Side-chain recognition between a minibinder and the methyltransferase RsmD

The target was RsmD from Actinomycetota, the 16S rRNA (guanine(966)-N(2))-methyltransferase, an enzyme that modifies RNA in the small ribosomal subunit.

The target sequence, possibly one domain of the protein, was: MLRIIAGAAKGRQLATPEGRRTRPTSERAREALFSAVESEIGPWTGRRFLDLYCGSGAVGLEAVSRGAAEVHLVESDAKAAAVVRRNLQILGAVAADAHLNVMKASVYASRASGAFDVVFADPPYDTADDALAEVLLCLRRVGAIESGTLVVIERSSHDPSWSWPAGIEAISNRTYGEARFWYGRGTGEDAA

The starting minibinder, 64 residues long, was: LLPGGTLDVEDPDAEENIRRALRESPGNPADSAFLAALLPRFLRERREWEAEVRATGRPPPPRR

Co-folded model of the target and the binder:
């Protein structure tokens, strides 16, 4: 059961992709995620949010509902993308500034335009750390992650550690059941 | 339609991924309508991309 927790679309129920591979991400975990994000960024007004492995779009659409000014949703599977499109329709005018990109995260990261205030990445748990780190480095290279960007990744709580790639400094991490959220912040480049 | 969003026309697996999704999602009219619109858009954009590669010898630059 997947629903919007807060904001203009509070209580709306979202469709999930057929195929039973949704993780049991709890509503409590999403609430905690957004509480932590809001503590770091303050108000949503004018904020740009990237949901880089969006699945059903639940995280990105939560940001939409809470008032993010622009949200990009990235999903490479066409069947999952159709579900995201349906969820955009469920939200109606509230989702006017949510944009679906049907492509691999690595491809989006090489082409992204404009900096984000928040980047969220929840790849499949079996995604190698180096593969995810490379996607984040691509986002840094194109300027999508810049100084001050909050970067959040979701990994399995069973993973022993996560190391941020160059240009992103660790803030914290927090475990909720089977999920661990790692929070980092983009840094400016030192004069070399 | 993908307002503000894009497709990856260079992905060799994308056409079959879309066609498979059309075959496997007959029960939801909104999903079927989206996929039915997505396929011709993908094919048109890929054809435009192929024509540009043929004319210039290299892929077009990404759109902003």
């Amino acid at each position: 059961m997947l629903r919007i927790i807060a904001g203009a679309a509070k209580g709306r129920q979202l469709a999930t992709p057929e195929g039973r591979r949704t993780r049991p991400t709890s509503e409590r975990a999403r609430e905690a995620l957004f509480s932590a994000v809001e503590s770091e960024i303050g108000p949503w007004t004018g904020r740009r949010f990237l949901d880089l492995y969006c699945g059903s779009g639940a995280v990105g659409l939560e940001a939409v509902s809470r008032g993010a000014a622009e949200v990009h949703l990235v999903e490479s599977d066409a069947k999952a993308a159709a579900v995201v499109r349906r969820n955009l329709q469920i939200l109606g005018a509230v989702a006017a500034d949510a944009h679906l990109n049907v492509m691999k995260a690595s491809v989006y990261a090489s082409r992204a335009s404009g900096a984000f205030d928040v980047v969220f990445a929840d790849p499949p748990y079996d995604t190698a750390d180096d593969a995810l780190a490379e996607v984040l480095l691509c986002l840094r290279r194109v300027g999508a992650i810049e100084s001050g960007t909050l970067v959040v990744i979701e990994r399995s709580s069973h993973d022993p550690s996560w190391s941020w790639p160059a240009g992103i400094e660790a803030i914290s991490n927090r475990t909720y059941g089977e999920a661990r959220f790692w929070y980092g912040r983009g840094t400016g480049e030192d004069a070399a | 339609l993908l307002p503000g969003g894009t497709l990856d026309v260079e992905d060799p697996d994308a056409e079959e991924n879309i066609r498979r999704a059309l075959r496997e999602s007959p029960g939801n009219p909104a999903d079927s309508a989206f996929l039915a619109a997505l396929l011709p858009r993908f094919l048109r954009e890929r054809r435009e991309w192929e024509a540009e590669v043929r004319a210039t010898g290299r892929p077009p630059p990404p759109r902003r």

The site had two adjoining parts. One was a target strand running from Ala98 to Val102, with Met103, Val107 and Arg111 nearby. The other was a target helix on which the small side chains of Ala78, Ala81 and Ala82 lay among the positively charged Lys79, Arg85 and Arg86. The starting binder met the first part with its opening loop and a short strand, and the second with two helices.

All structures and outcomes here were computed, with each verdict drawn from a predicted complex and none from an experiment. Each mutant was made from the running best, initially the starting design, and compared with it.

Provided Asp8→Val and Phe34→Val were present, the binder's predicted hold on the target loosened greatly. Asp8, on the binder's strand, had formed a salt bridge with target Arg111 and rested against Met103 and Val107. Phe34, on the second helix, had covered target Ala81, Ala82 and Arg85. Valine offers neither the charge of the first nor the broad surface of the second, so either loss could have mattered. The mutant could not be placed reliably on the target.

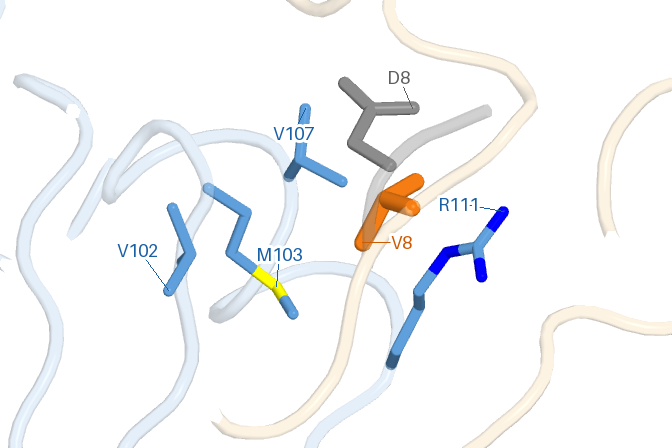
Binder Asp8→Val is shown with the old side chain gray, the new one orange, and target Val102, Met103, Val107 and Arg111 blue. The close-ups each come from a single predicted structure, whose polar contacts are dashed; the description keeps to bonds found in a majority of the models.

In the next mutant, Gly4→Asn and Asn17→Asp rendered the binder less sticky in the prediction. Gly4, in the opening loop, had only grazed target His72, His99 and Asn101. Asn17, on the first helix, had hydrogen-bonded to target Asp77 and the backbone of Ala78. A carboxylate beside Asp77 might be repelled, but no dependable complex emerged and the two replacements could not be judged separately.

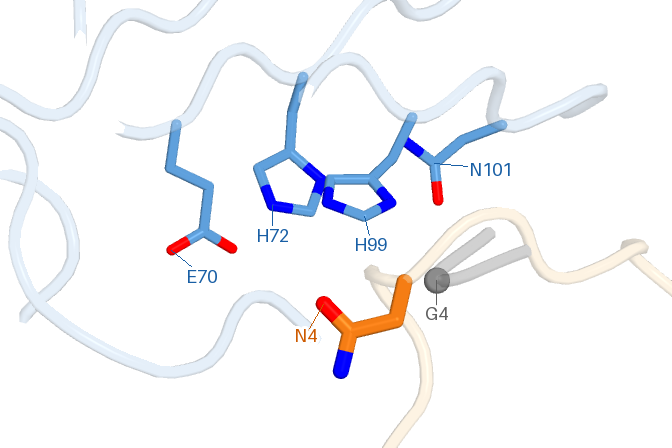
Binder Gly4→Asn is shown with target Glu70, His72, His99 and Asn101.

Predicted affinity after Asp11→Glu and Ala21→Gln stood below that of the running best. Asp11, in a binder loop, had scarcely reached target Lys104, whereas Ala21 on the first helix had fitted against target Ala78 and Lys79. Glutamine may have been too large for that close approach, although the mutant's position on the target was too uncertain to show it.

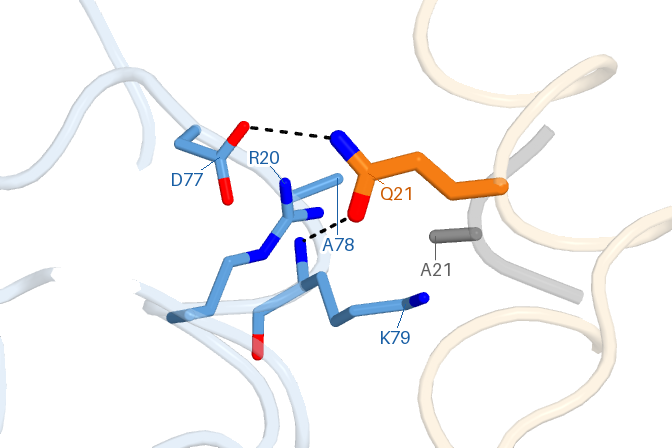
Binder Ala21→Gln is shown with target Arg20, Asp77, Ala78 and Lys79.

With Thr6→Glu and Asn28→Asp present, the binder's modelled hold stayed about the same. Glu6 kept the strand's hydrogen bonds to target Asn101 and Val102, which used the binder's main chain and so did not require threonine. Asp28, in the loop between the helices, stayed against target Arg86 and added a salt bridge to it. The new charge pair brought no evident net benefit, and neither replacement was kept.

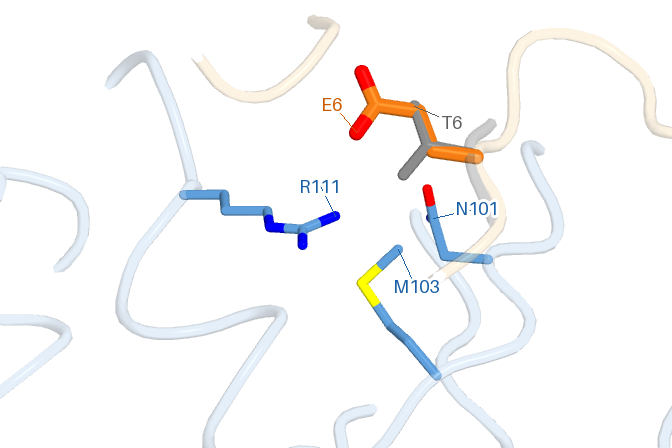
Binder Thr6→Glu is shown with target Asn101, Met103 and Arg111.

Together, Ser25→Gln and Leu35→Gln rendered the binder far less sticky in the computation. Ser25, in a loop, had made no lasting contact, but Leu35 on the second helix had lain over target Ala78 and Ala82. Their methyl groups give an amide nothing to bond with, which made the loss of leucine the likelier cause. No trustworthy arrangement of the two proteins was found.

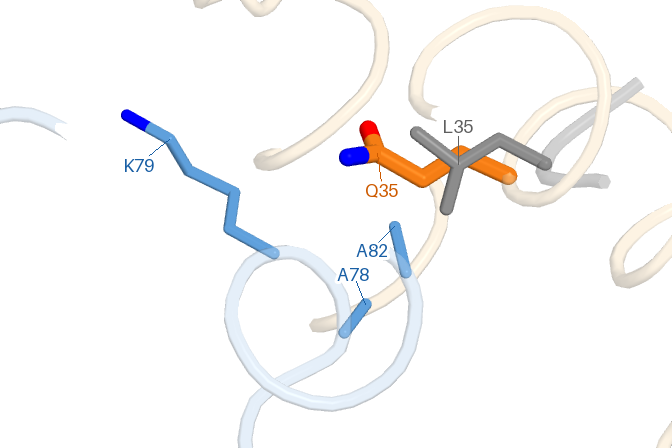
Binder Leu35→Gln is shown with target Ala78, Lys79 and Ala82.

Computed affinity after Ile18→Gln and Asp31→Ser stood far below that of the running best. Ile18, on the first helix, had touched target Ala78. Asp31, on the second, had sat against target Ala82 while pairing with Arg86. The mutant gave up a nonpolar side chain and a complementary charge at once, and its binding geometry was unresolved.

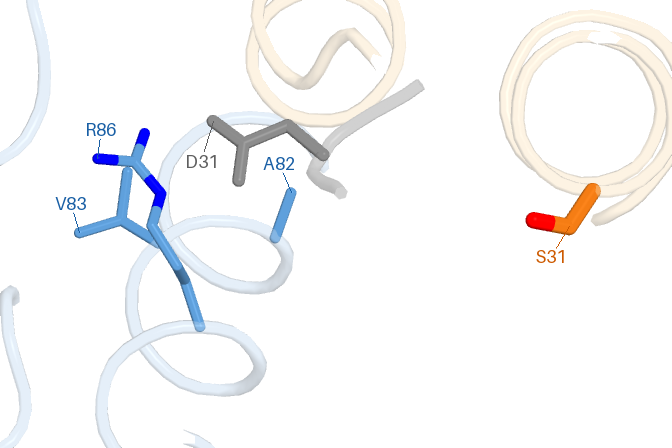
Binder Asp31→Ser, overlaid on the earlier design's pose, is shown with target Ala82, Val83 and Arg86.

Once Leu1→Val and Glu24→Leu were present, the binder's predicted hold loosened greatly. The terminal Leu1 had only brushed target Arg85, while Glu24 on the first helix had formed a salt bridge with target Lys79. Removing an acid opposite this basic helix was the more plausible cause, though no reliable complex was available to confirm it.

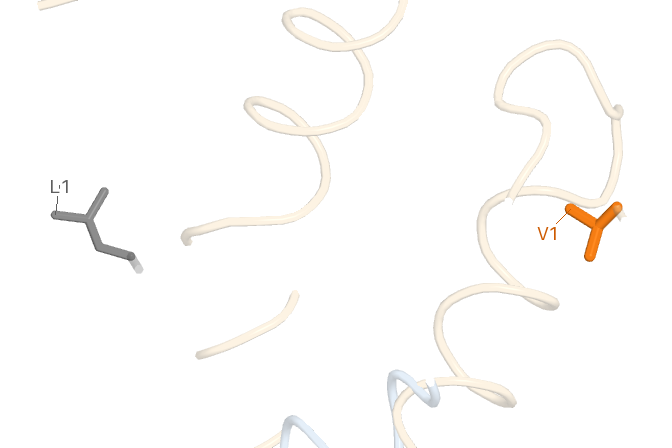
Binder Leu1→Val is overlaid on the earlier design's pose, with no target residue near enough to draw.

In the following mutant, Gly5→Val and Ala30→Glu rendered the binder far stickier in the prediction. Gly5 had made only glancing contact with the target strand, whereas Val5 settled against Leu100. Binder Gly4 and Thr6 both gained main-chain hydrogen bonds with the Leu100 backbone. In exchange, binder Leu2 left Leu100, and the bonds from Pro3 to target His99 and from Thr6 to target Asn101 disappeared. Valine favors an extended backbone and probably helped the two strands pair. Glu30, on the second helix, came faintly into contact with target Arg86 and Gln89, where alanine had had no steady partner, so its charge may also have helped. This mutant became the running best.

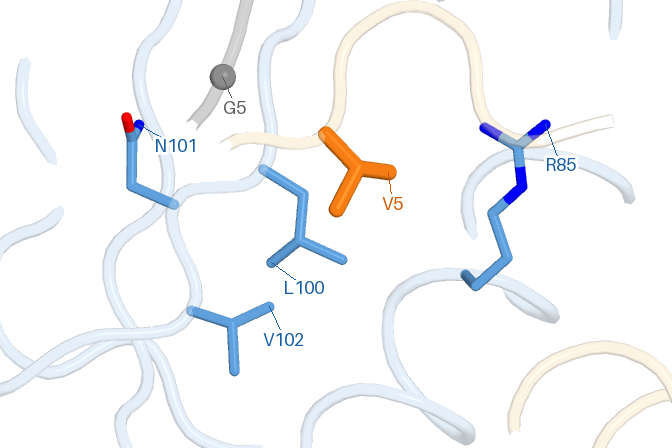
Binder Gly5→Val is shown with target Arg85, Leu100, Asn101 and Val102.

Expected affinity after Glu30→His and Leu35→Ile stood far below that of the new running best. His30 lost the light contact with target Arg86 and Gln89, and Ile35 lay against Lys79 and Ala82 instead of Ala78 and Ala82. Binder Ala21 also left Ala78, and Asn17 lost its bonds to the target backbone at Ser76 and Ala78. Isoleucine branches closer to the main chain than leucine and may have disturbed the seating of both helices, although the lost charge could have contributed.

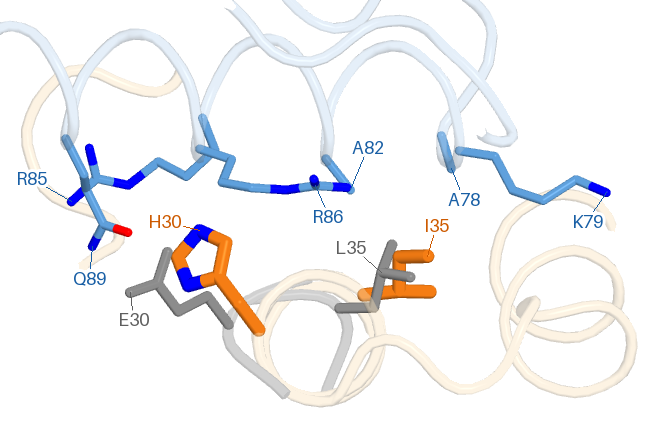
Binder Leu35→Ile and Glu30→His are shown with target Ala78, Lys79, Ala82, Arg85, Arg86 and Gln89.

Provided Thr6→His and Asp8→Gln were present, the binder's computed hold loosened. His6 preserved the backbone pairing with target Leu100 and Val102 and added a hydrogen bond to His99, while leaving Met103. Gln8 still rested on target Met103 and Val107 but could not form the salt bridge with Arg111. New contacts, including a salt bridge from binder Asp13 to target Lys104, apparently did not offset these losses and others on the target helix.

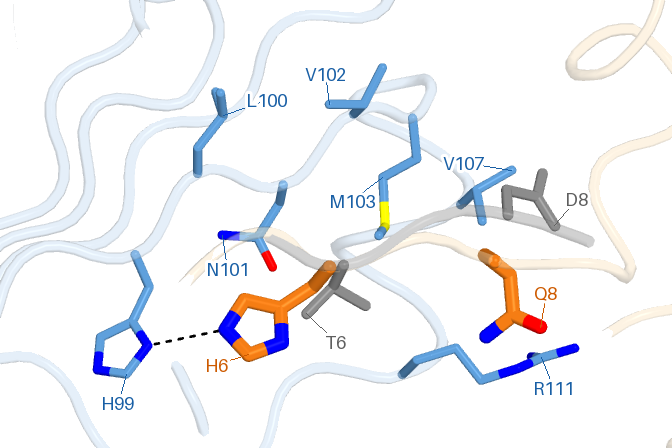
Binder Thr6→His and Asp8→Gln are shown with target His99, Leu100, Asn101, Val102, Met103, Val107 and Arg111.

In the opening loop, Pro3→Arg and Gly4→Asn rendered the modelled binder stickier. Pro3 had merely skimmed target Arg85, whereas Arg3 hydrogen-bonded to the backbone of Ala96. Asn4 retained glycine's main-chain bond with target Leu100, leaned on His99, and bonded to the backbone of Ala96 and Ala98. The pair seemed to extend the interface along the target strand, and both were carried into the running best. Gly4→Asn had earlier fared poorly alongside Asn17→Asp, which now cast suspicion on that partner, although the surrounding sequence had also changed.

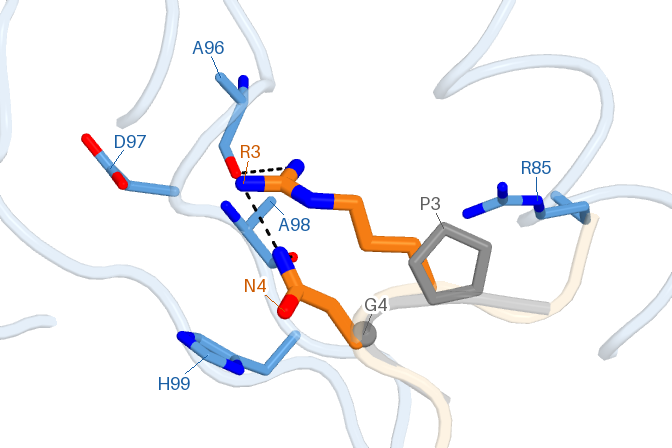
Binder Gly4→Asn and Pro3→Arg are shown with target Arg85, Ala96, Asp97, Ala98 and His99.

Predicted affinity after Leu2→Val and Glu10→Leu stood below that of the running best. Binder position 2 remained at the fringe of target Arg85 with either side chain. Glu10, in the loop after the strand, had formed a salt bridge with target Arg111, and Leu10 found no steady partner. The result suggested that Arg111 was better served by both Asp8 and Glu10 than by Asp8 alone.

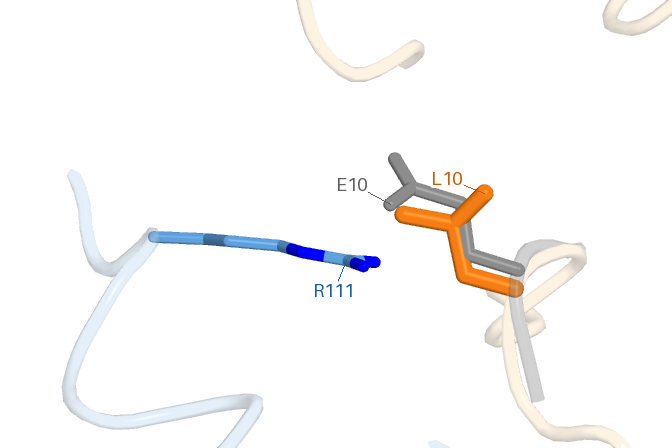
Binder Glu10→Leu is shown with target Arg111.

With Leu7→Ile and Arg58→Gly present, the binder's expected hold was essentially unchanged. Ile7 lay against target Val102 as leucine had, consistent with a strand position that accepts either nonpolar shape. Loop position 58 had no persistent target contact before or after. Small gains and losses elsewhere appeared to balance, and the running best was retained.

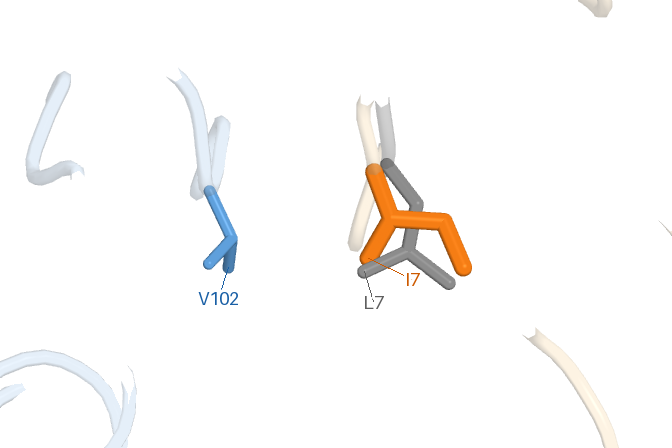
Binder Leu7→Ile is shown with target Val102.

On the helices, Ala21→Glu and Asp31→Arg rendered the binder far less sticky in the prediction. Glu21 lost alanine's contact with target Ala78 and brought a negative charge close to Asp77. Arg31 lay against target Lys79 and Ala82, and the salt bridge to Arg86 was gone. Binder Glu30 paired with Arg86 instead, but Asn17 lost its bonds to the target backbone. Both new charges appeared mismatched, since even this largely basic helix had an acidic spot at its start.

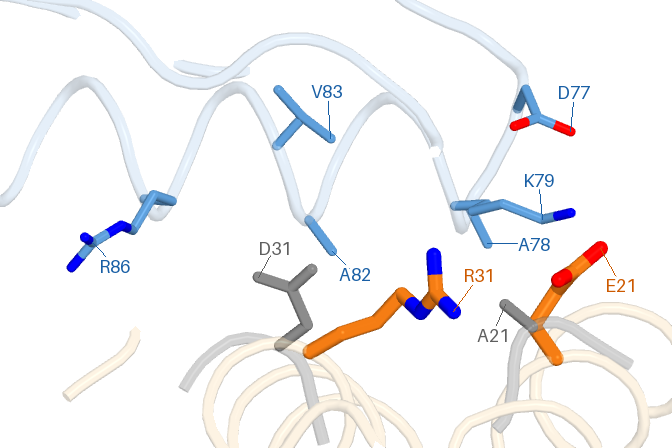
Binder Asp31→Arg and Ala21→Glu are shown with target Asp77, Ala78, Lys79, Ala82, Val83 and Arg86.

Modelled affinity after Asn17→Asp and Leu35→His stood below that of the running best. Asp17 kept a bond to the target backbone at Ala78 but lost the one at Ser76, and it sat near the like charge of Asp77. His35 still covered target Ala78 and Ala82 and added a hydrogen bond to the Ala78 backbone. Charge repulsion, a polar ring on a nonpolar patch, or both probably outweighed that bond.

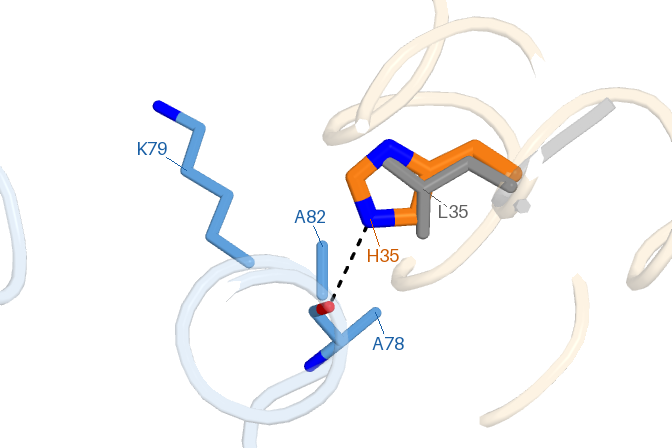
Binder Leu35→His is shown with target Ala78, Lys79 and Ala82.

Provided Asp8→Asn and Phe34→Glu were present, the binder's predicted hold loosened greatly. Asn8 made a hydrogen bond to target Arg111 in place of the salt bridge. Glu34 stayed against target Ala82 and Arg85, adding a salt bridge to Arg85 and a hydrogen bond to Gln89, while binder Asn17 lost its contacts with Ser76 and Ala78. Polar groups must shed water to pair, so the new bonds may have been poor compensation for the aromatic ring and the charge at position 8.

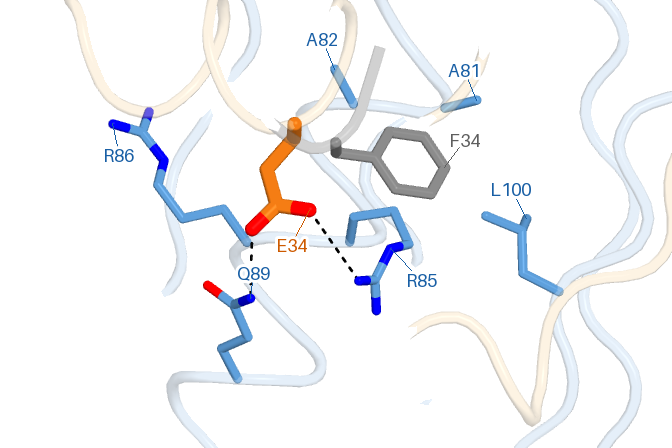
Binder Phe34→Glu is shown with target Ala81, Ala82, Arg85, Arg86, Gln89 and Leu100.

The best design overall carried Pro3→Arg, Gly4→Asn, Gly5→Val and Ala30→Glu. It was predicted to bind far better than the starting design, with a confidently modelled interface.

Its sequence was: LLRNVTLDVEDPDAEENIRRALRESPGNPEDSAFLAALLPRFLRERREWEAEVRATGRPPPPRR

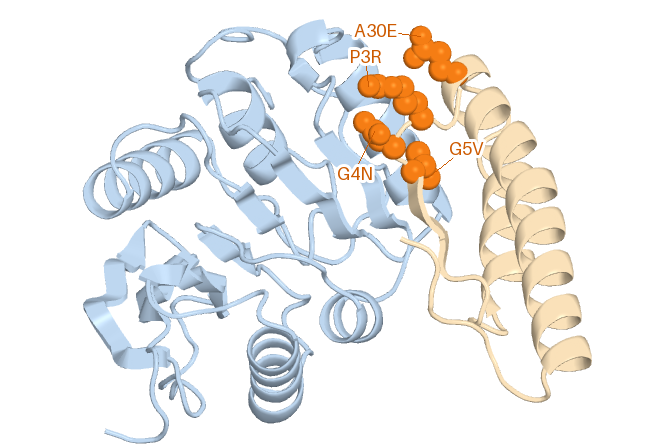
The whole final complex is shown with the target pale blue, the binder pale orange, and the side chains that differ from the start as orange spheres.

Because every mutant carried two replacements, preferences at single positions remained inferences. Along the target strand, the predictions favored backbone pairing with Leu100 and Val102, supported by valine at binder position 5 and leucine or isoleucine at 7. They favored hydrogen-bonding residues, Arg3 and Asn4, within reach of the target backbone at Ala96 and Ala98, and acids at binder positions 8 and 10 facing target Arg111.

Against the target helix, the predictions favored a nonpolar cover for Ala78 and Ala82, made from the binder's small Ala21, aromatic Phe34 and Leu35. Around it they favored a neutral Asn17 near target Asp77, and acids at binder positions 24, 31 and perhaps 30 toward target Lys79 and Arg86. They disfavored designs that put acids beside Asp77, removed the partners of Arg111 or Arg86, enlarged binder position 21, or changed the shape or polarity of positions 34 and 35, even when new hydrogen bonds or salt bridges appeared in return.